Mutating an antibody Fv against Tissierellia thioredoxin

The target is thioredoxin from Tissierellia: MKVVENISENTLLFFKTNSCAICDSMIEKLFTELKDIDIDLKIVQIEEEPALKGKYLVFTAPTLLYLKNGNEIFRESGFFDFPKIIHILENELQLN

The starting Fv, numbered sequentially along each chain, is: VH: QVQLVQSGAEVKKPGSSVKVSCKASGGTKGRYLLSWVRQAPGQGLEWMGGILNPPGNTNYAQKFQGRVTITADESTSTAYMELSSLRSEDTAVYYCARLGSIDEDDDDDDFENIIIWGQGTTVTVSS VL: QSALTQPASVSASPGQSITISCTGTSSDFVNIEFVSWYQQHPGKAPKLLIFDVNKRSSGVSHRFSGSKSGNTASLTISGLQAEDEADYYCSSYFGDQALVFGTGTKVTVL

Predicted structure:
Amino acid sequence: MKVVENISENTLLFFKTNSCAICDSMIEKLFTELKDIDIDLKIVQIEEEPALKGKYLVFTAPTLLYLKNGNEIFRESGFFDFPKIIHILENELQLN
Amino acid sequence: QVQLVQSGAEVKKPGSSVKVSCKASGGTKGRYLLSWVRQAPGQGLEWMGGILNPPGNTNYAQKFQGRVTITADESTSTAYMELSSLRSEDTAVYYCARLGSIDEDDDDDDFENIIIWGQGTTVTVSS
Amino acid sequence: QSALTQPASVSASPGQSITISCTGTSSDFVNIEFVSWYQQHPGKAPKLLIFDVNKRSSGVSHRFSGSKSGNTASLTISGLQAEDEADYYCSSYFGDQALVFGTGTKVTVL
């Protein structure tokens, strides 16, 4: 998993705010749980990129959103179901 | 500019179901969240659930899980909320509310969203 | 289900300022982030006043302002007028709940 500035064909978007106390620890957990997944990660600080909050209608932090070719495949907020996320990513990325 | 027009008032018996419609008119573009909110007489606002389009995902308040179904028909710009197993405490005004952009510019970095409310639909459940 | 707690009622004379609090209980790992405020007159649908904590909706008077500190949001109405007599609701999103409304506050203009 690689941190990027731009949205690509397969991008995870992680939305955070300045007031989100758990967001940094959730990013660390994201790297741990998805360590074997080769995908781009864009970390969106909502205060710095408010247009992305509006574009994707993000209402809470943390929010994880998966875009495949500009299409939203899933989103999760607050608590992340990593087994489910891994399963979806493996299928959409055709791993194995 | 965008208006939400809801279906008319309903009188229902306990144990039956009700299906309320919410039609969007005017320029509707892009991603939106449509929520269903009810208000019992003399009570506050209570969120029931919503649908995010795209991709069409629904989310329901725990209190209503298993009794409420929210759908949308994009060809008619109409959303629906169906509440089953009605009881007297389901007597309320039911609102739809749509959050989304009315901006037609795809490249606008200053993405503004507005919320529009329907006029409300009174549902009365009586024996 | 978590609720946003508001005072049941607030009253003041015309020209005065009032503040309505909205306090969330964080039962999971998520605090309130993007608080909205609604005004509702009797028999009418709610009208959005404030979104994203402190941003006024189009056409809303500058007499309405919003703020947040920790898990408490506030709506301030300055220069109170007779037409401000209404019910006021905050709303926000929580982790495993998509949207929660506050308990509501009745504002009375004396």
């Amino acid at each position: 998993m690689k941190v990027v500035e731009n949205i690509s064909e397969n991008t995870l978007l992680f939305f955070k705010t300045n007031s989100c106390a758990i967001c940094d620890s959730m990013i660390e957990k994201l790297f741990t749980e998805l360590k074997d997944i080769d995908i781009d990660l864009k970390i969106v600080q909502i205060e710095e990129e408010p247009a992305l909050k509006g574009k994707y209608l993000v209402f809470t932090a943390p929010t994880l959103l998966y875009l495949k070719n500009g299409n939203e495949i899933f989103r999760e907020s607050g608590f992340f179901d990593f087994p489910k996320i891994i399963h979806i990513l493996e299928n959409e990325l055709q791993l194995n | 500019q965008v208006q939400l027009v809801q279906s008319g008032a309903e009188v229902k018996k306990p144990g039956s179901s009700v299906k309320v419609s919410c039609k969007a008119s005017g320029g509707t573009k892009g991603r939106y969240l449509l929520s269903w909110v009810r208000q019992a007489p003399g009570q506050g606002l209570e969120w029931m659930g919503g649908i995010l389009n795209p991709p069409g995902n629904t989310n329901y308040a725990q209190k209503f899980q298993g009794r409420v179904t929210i759908t949308a028909d994009e060809s008619t710009s109409t959303a629906y909320m169906e509440l089953s197993s009605l009881r007297s405490e389901d007597t309320a005004v039911y609102y739809c509310a749509r959050l989304g952009s009315i901006d037609e510019d795809d490249d606008d970095d200053d993405f503004e969203n507005i919320i529009i409310w329907g006029q409300g639909t009174t549902v009365t459940v009586s024996s | 289900q978590s609720a946003l707690t508001q005072p049941a009622s607030v009253s003041a004379s015309p020209g005065q300022s009032i503040t309505i609090s909205c306090t969330g209980t964080s039962s999971d790992f998520v605090n309130i982030e993007f608080v909205s405020w609604y005004q509702q007159h009797p028999g009418k649908a709610p009208k959005l006043l404030i979104f994203d904590v402190n941003k006024r909706s189009s056409g809303v008077s500058h007499r309405f302002s919003g703020s947040k500190s920790g898990n408490t949001a506030s709506l301030t109405i300055s220069g109170l007028q007779a037409e401000d007599e209404a019910d006021y609701y905050c709303s926000s999103y929580f982790g495993d709940q998509a949207l929660v409304f506050g308990t509501g506050t009745k504002v009375t203009v004396l």

All structures and effects described here are a model's predictions and have not been verified by experiment.

Q: In the starting design, VH P55 grazes target E72, and VH F111 rests on target A51, G54 and K55. Does VH P55->I/F111->Y leave the target bound more firmly in the model?

A: Yes, predicted binding is firmer, and this variant becomes the working design. VH I55 lies against target E72 and F74, VH Y111 meets target P50 and A51, and VL Q97 gains a hydrogen bond to the target F59 backbone. Fuller packing on the target strand may help, but this pair alone cannot show which mutation matters.

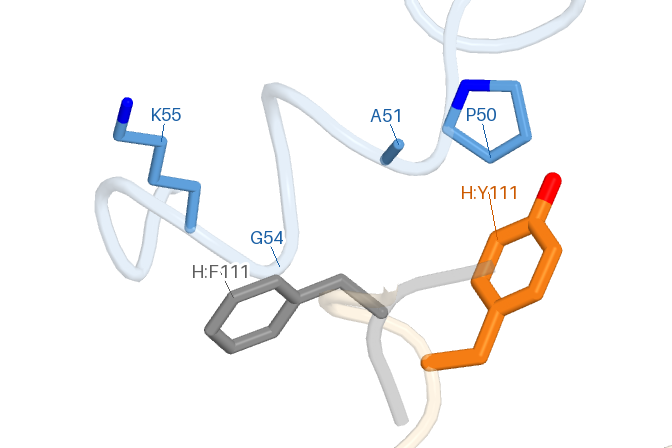
VH F111->Y beside target P50, A51, G54 and K55, with the old side chain gray, the new one orange and target residues blue. In every panel, a dashed line is a polar contact in that particular model; the description keeps to bonds found in a majority of the models.

Q: VL Y93 sits against target F59, and the VL G95 backbone hydrogen-bonds to target T60. In what direction, if any, would VL Y93->K/G95->S move predicted binding?

A: Downward. VL K93 still reaches target F59, but VL S95 only brushes target T60. The pose shifts, and hydrogen bonds to target S19 and the F59 backbone also disappear. The loop may depend on the aromatic ring, on glycine's backbone freedom, or on both.

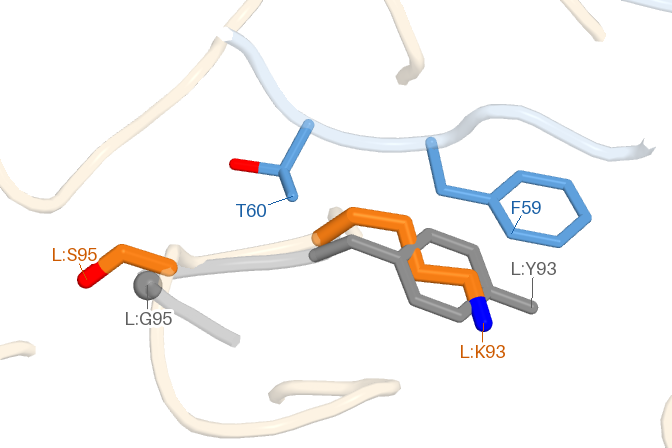
VL Y93->K/G95->S with target F59 and T60.

Q: VL D96 makes only glancing contact with target S77. Is VL D96->N tolerated without loss of predicted affinity?

A: Yes, with predicted affinity about unchanged, and the working design keeps aspartate. Asparagine meets target S77 just as lightly, suggesting that the negative charge matters little here.

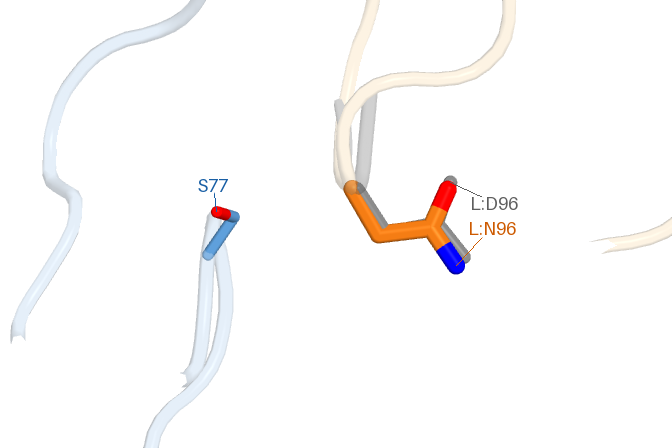
VL D96->N near target S77.

Q: VH Y32 skims target L57, and VL F94 skims target T60. Evaluate VH Y32->I/VL F94->Y: is it a better, worse or equivalent binder in the model?

A: A worse predicted binder. VH I32 remains marginal, and VL Y94 has no lasting target contact. Hydrogen bonds from VH R31, VL G95 and VL Q97 to the target are lost, so one or both original residues may help position their neighbors.

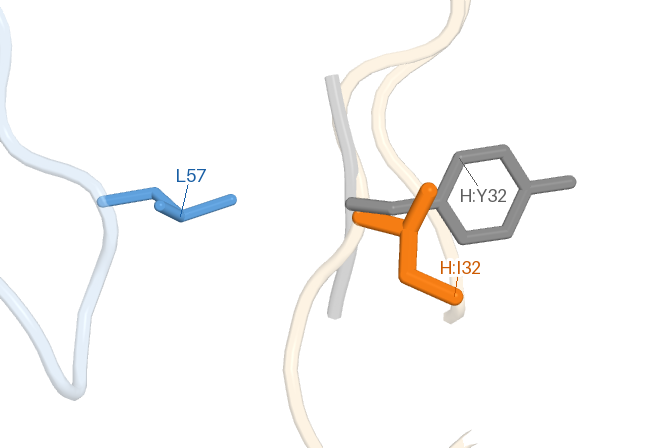
VH Y32->I near target L57.

Q: VH L99 presses against target F59. Is VH L99->P expected to hold the target more firmly than the working design does?

A: No, predicted binding is far weaker. Proline makes no persistent target contact, although VH L33 now meets target F59. The likely cost is the loss of leucine's hydrophobic fit against the ring, and proline may also distort the base of CDR-H3.

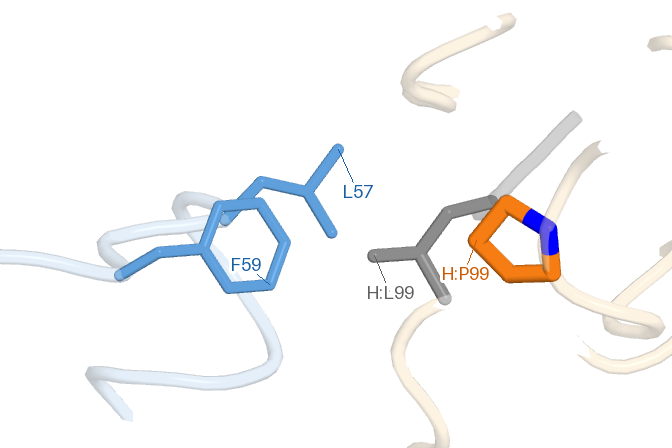
VH L99->P with target L57 and F59.

Q: VH D107 has no stable target contact, and VH D110 only brushes target A51. Which way, if any, would VH D107->S/D110->T move computed binding?

A: It stays about where it was, and neither mutation is kept. Neither new residue settles against the target, so these two charges probably contribute little to the interface.

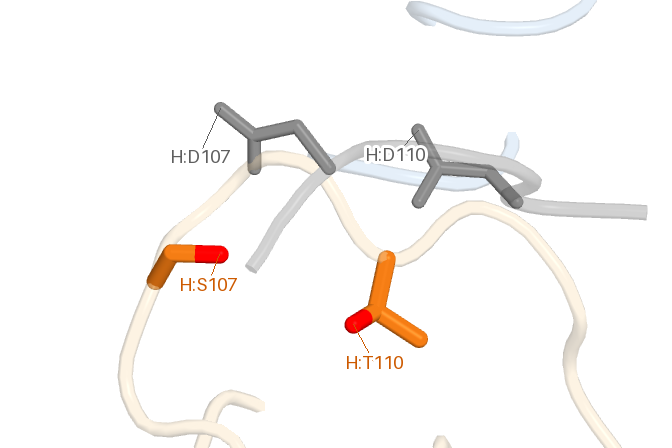
VH D107->S/D110->T, with the old binder laid onto the new pose and no target residue close enough to draw.

Q: VH Y111 covers target P50 and A51. Is VH Y111->V tolerated without loss of modelled affinity?

A: Yes, modelled affinity is much the same, and tyrosine stays in the working design. Valine rests on target A51 and G54 instead. This stretch of helix apparently accepts a small branched side chain as readily as a ring.

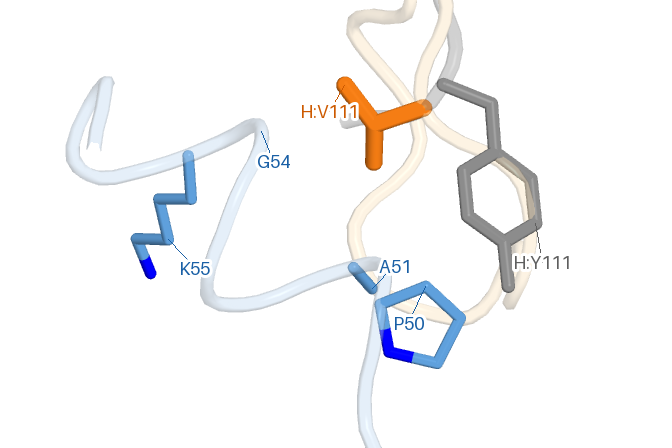
VH Y111->V with target P50, A51, G54 and K55.

Q: VL E33 hydrogen-bonds to target S19 and lies near target E47. Evaluate VL E33->Q: better, worse or equivalent as a predicted binder?

A: Better, and it becomes the working design. Glutamine hydrogen-bonds to the target A61 backbone, and VL Q97 gains packing against target F59. An amide keeps glutamate's size and ability to hydrogen-bond without its charge, so relief of repulsion from target E47 is a likely reason.

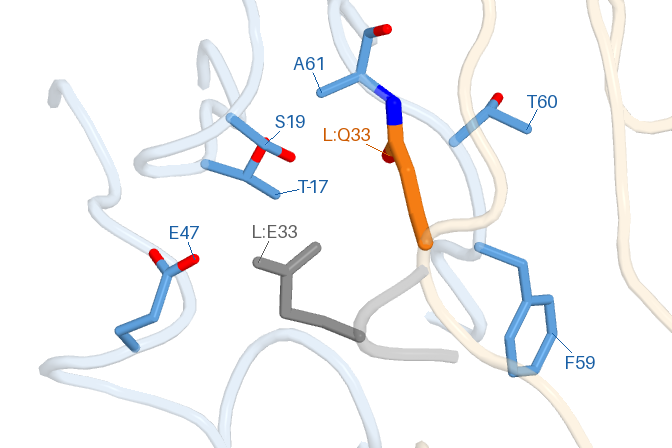
VL E33->Q among target T17, S19, E47, F59, T60 and A61.

Q: VH L52 leans on target R75, while VH N113 contacts target G54 and hydrogen-bonds to its backbone. Does VH L52->F/N113->H give a firmer predicted hold than the working design?

A: No, the predicted hold is less firm. VH F52 spans target L57 and R75, while VH H113 meets target F59 and gives up the bond to G54. That loss may outweigh the added contacts, although the bulkier phenylalanine could also be responsible.

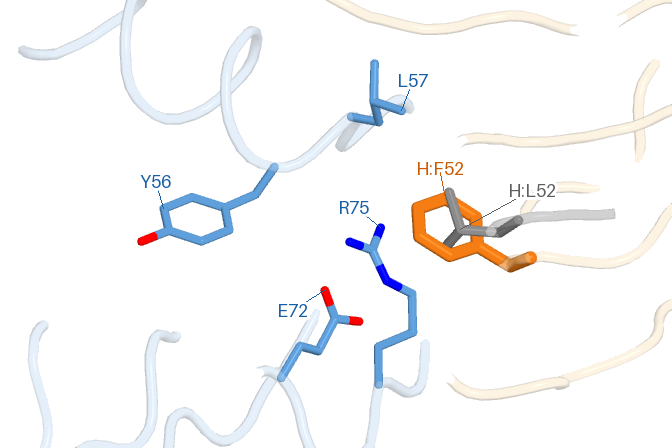
VH L52->F with target Y56, L57, E72 and R75.

Q: VH I55 lies against target E72 and F74, and VH D106 has no regular target contact. In what direction, if any, would VH I55->Y/D106->W move predicted binding?

A: Downward. VH Y55 keeps target E72 but loses F74, and VH W106 reaches target K55. Tyrosine may fit the strand less well than the compact isoleucine, but its effect cannot be separated from the tryptophan's.

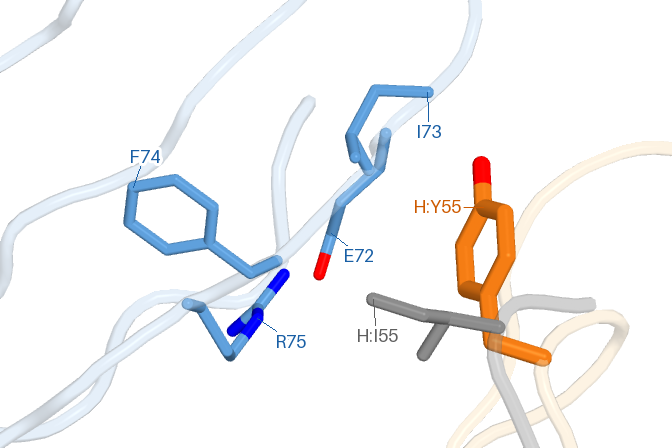
VH I55->Y with target E72, I73, F74 and R75.

Q: VH R31 forms a salt bridge with target E72 near R75, hydrogen-bonds to the target K55 backbone and lies along Y56 and L57. VH S101 contacts target K55 and L57. Is VH R31->W/S101->L tolerated without loss of predicted affinity?

A: No, the predicted loss is large. VH W31 contacts target Y56, L57, L67 and E72, but forms neither the salt bridge nor the backbone bond. VH L101 meets target G54, and VH Y111 loses its contact there. Lost polar pairing and crowding at the helix are both plausible causes.

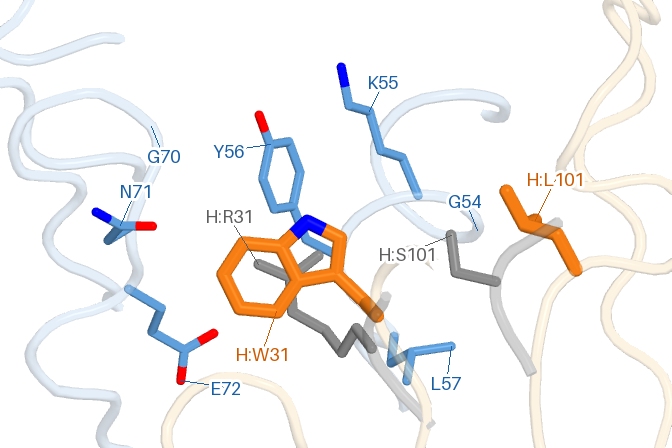
VH R31->W/S101->L with target G54, K55, Y56, L57 and E72.

Q: VH G100 grazes target L57, and VH S101 sits against target K55 and L57. Evaluate VH G100->E/S101->G: better, worse or equivalent in computed binding?

A: Better, and both mutations enter the working design. VH E100 only skims target L57, as VH G101 does target G54, K55 and L57. However, VH N113 gains packing on target L57, and VL Q97 gains a hydrogen bond to that residue's backbone. The benefit may be indirect, through the way the loops settle, and neither mutation can be credited alone.

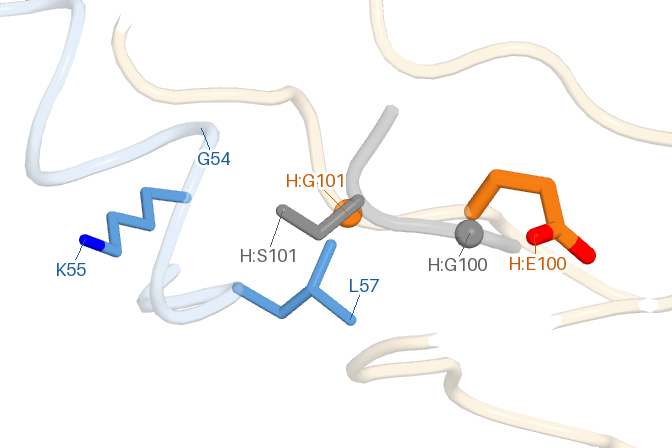
VH G100->E/S101->G with target G54, K55 and L57.

Q: VH Y111 still covers target P50 and A51. Does the reversion VH Y111->F leave the target bound more firmly in the model?

A: No, about as firmly by prediction, so tyrosine is retained. Phenylalanine covers the same two residues, and the hydroxyl appears dispensable. This hints that VH P55->I drove the first variant's gain, although the surrounding sequence has since changed.

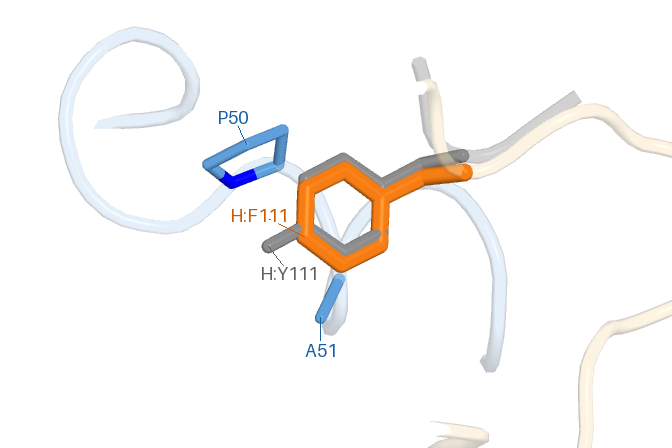
VH Y111->F with target P50 and A51.

Q: VH G101 lightly touches target G54, K55 and L57, while VH N113 hydrogen-bonds to the target G54 backbone and contacts L57. Which way, if any, would VH G101->W/N113->Q move modelled binding?

A: Downward. VH W101 lies on target G54 and K55, and VH Q113 merely brushes target F59. Both VH 113 and VH I102 lose their hydrogen bonds to target G54. Tryptophan may displace the loop, or glutamine may be too long to reproduce asparagine's geometry.

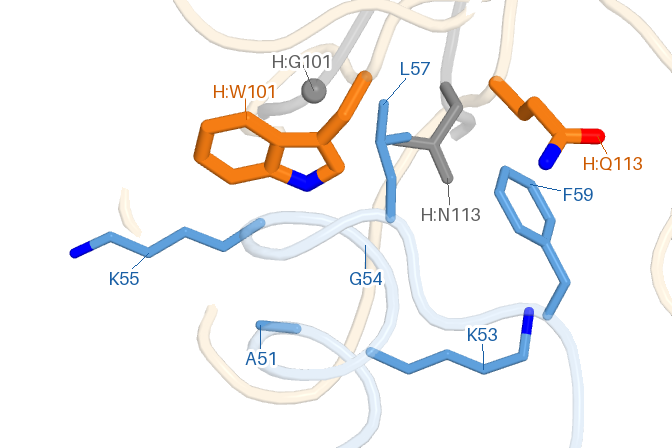
VH G101->W/N113->Q with target A51, K53, G54, K55, L57 and F59.

Q: VH R31 retains its salt bridge to target E72, its bond to the K55 backbone and its packing on Y56 and L57. VH I55 contacts target E72 and F74. Is VH R31->W/I55->H tolerated without loss of computed affinity?

A: No, computed affinity falls sharply. VH W31 keeps target Y56 and L57 and hydrogen-bonds to E72. VH H55 contacts target E72 and bonds to the I73 backbone, but leaves F74. Both variants carrying VH W31 fare far worse, which points to the value of arginine's polar contacts, though each includes a second mutation.

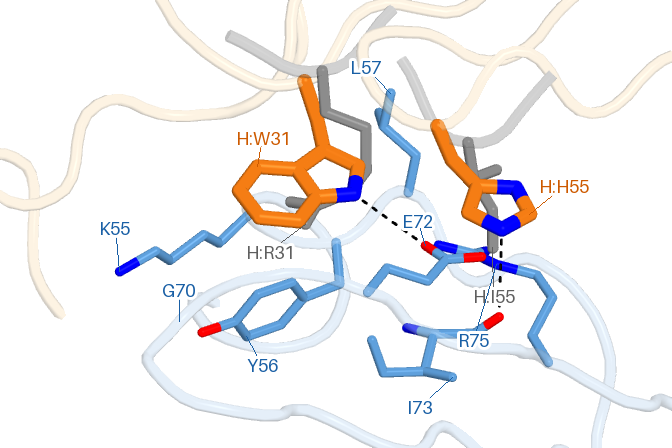
VH R31->W/I55->H with target K55, Y56, L57, E72, I73 and R75.

Q: VH I102 rests on target A51, G54 and K55, with a backbone-to-backbone hydrogen bond to G54. The VL N31 backbone bonds to target S19. Evaluate VH I102->W/VL N31->Q: better, worse or equivalent as a predicted binder?

A: Roughly equivalent, and the working design stands. VH W102 preserves the same contacts, probably because a backbone bond can survive a change of side chain. VL Q31 has no lasting target contact and VH E104 loses packing on target K55, while VL Q97 gains it on target T60, with little net effect.

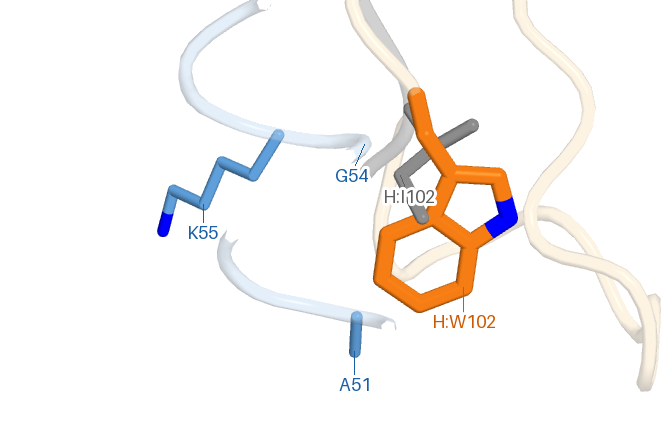
VH I102->W with target A51, G54 and K55.

The best design overall carries VH P55->I/G100->E/S101->G/F111->Y and VL E33->Q. It is predicted to bind far better than the start, and its interface is modelled with confidence.

Its sequence is: VH: QVQLVQSGAEVKKPGSSVKVSCKASGGTKGRYLLSWVRQAPGQGLEWMGGILNPIGNTNYAQKFQGRVTITADESTSTAYMELSSLRSEDTAVYYCARLEGIDEDDDDDDYENIIIWGQGTTVTVSS VL: QSALTQPASVSASPGQSITISCTGTSSDFVNIQFVSWYQQHPGKAPKLLIFDVNKRSSGVSHRFSGSKSGNTASLTISGLQAEDEADYYCSSYFGDQALVFGTGTKVTVL

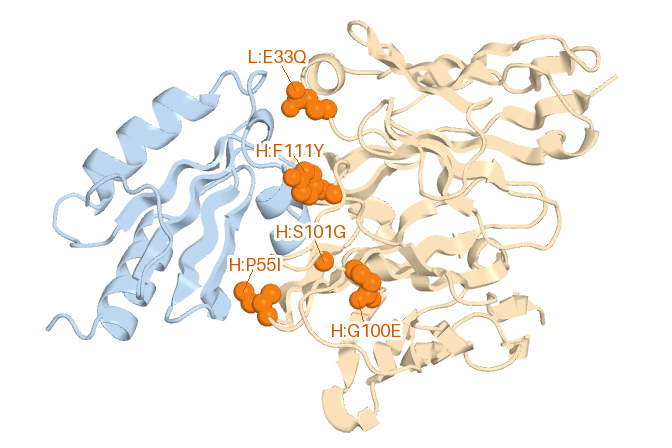
The whole final complex, with the target pale blue, the binder pale orange and side chains that differ from the start as orange spheres.

The predictions favor a binder that surrounds target L57 and F59 with hydrophobic and aromatic side chains, here VH L52, VH L99, VL F34 and VL Y93. They also favor a compact aliphatic residue at VH 55 that reaches target F74. Charges should complement the target, with VH R31 opposite target E72, VL D52 opposite target K53 and VH E104 opposite target K55. At VL 33 a neutral amide is preferred to an acid, and in the final model it hydrogen-bonds to target E47.

The favored designs also keep hydrogen bonds that involve backbone atoms: VH I102 and N113 to target G54, VL Q97 to target L57 and F59, and VL G95 to target T60. VH 102, 107, 110 and 111 and VL 31 and 96 tolerate the substitutions tried. The clearest thing to avoid is proline at VH 99. With less certainty, because the mutations come in pairs, the predictions also disfavor tryptophan at VH 31, rings in place of isoleucine at VH 55, bulk at VH 101, replacing VH N113, and disturbing VH Y32 or VL 93 to 95.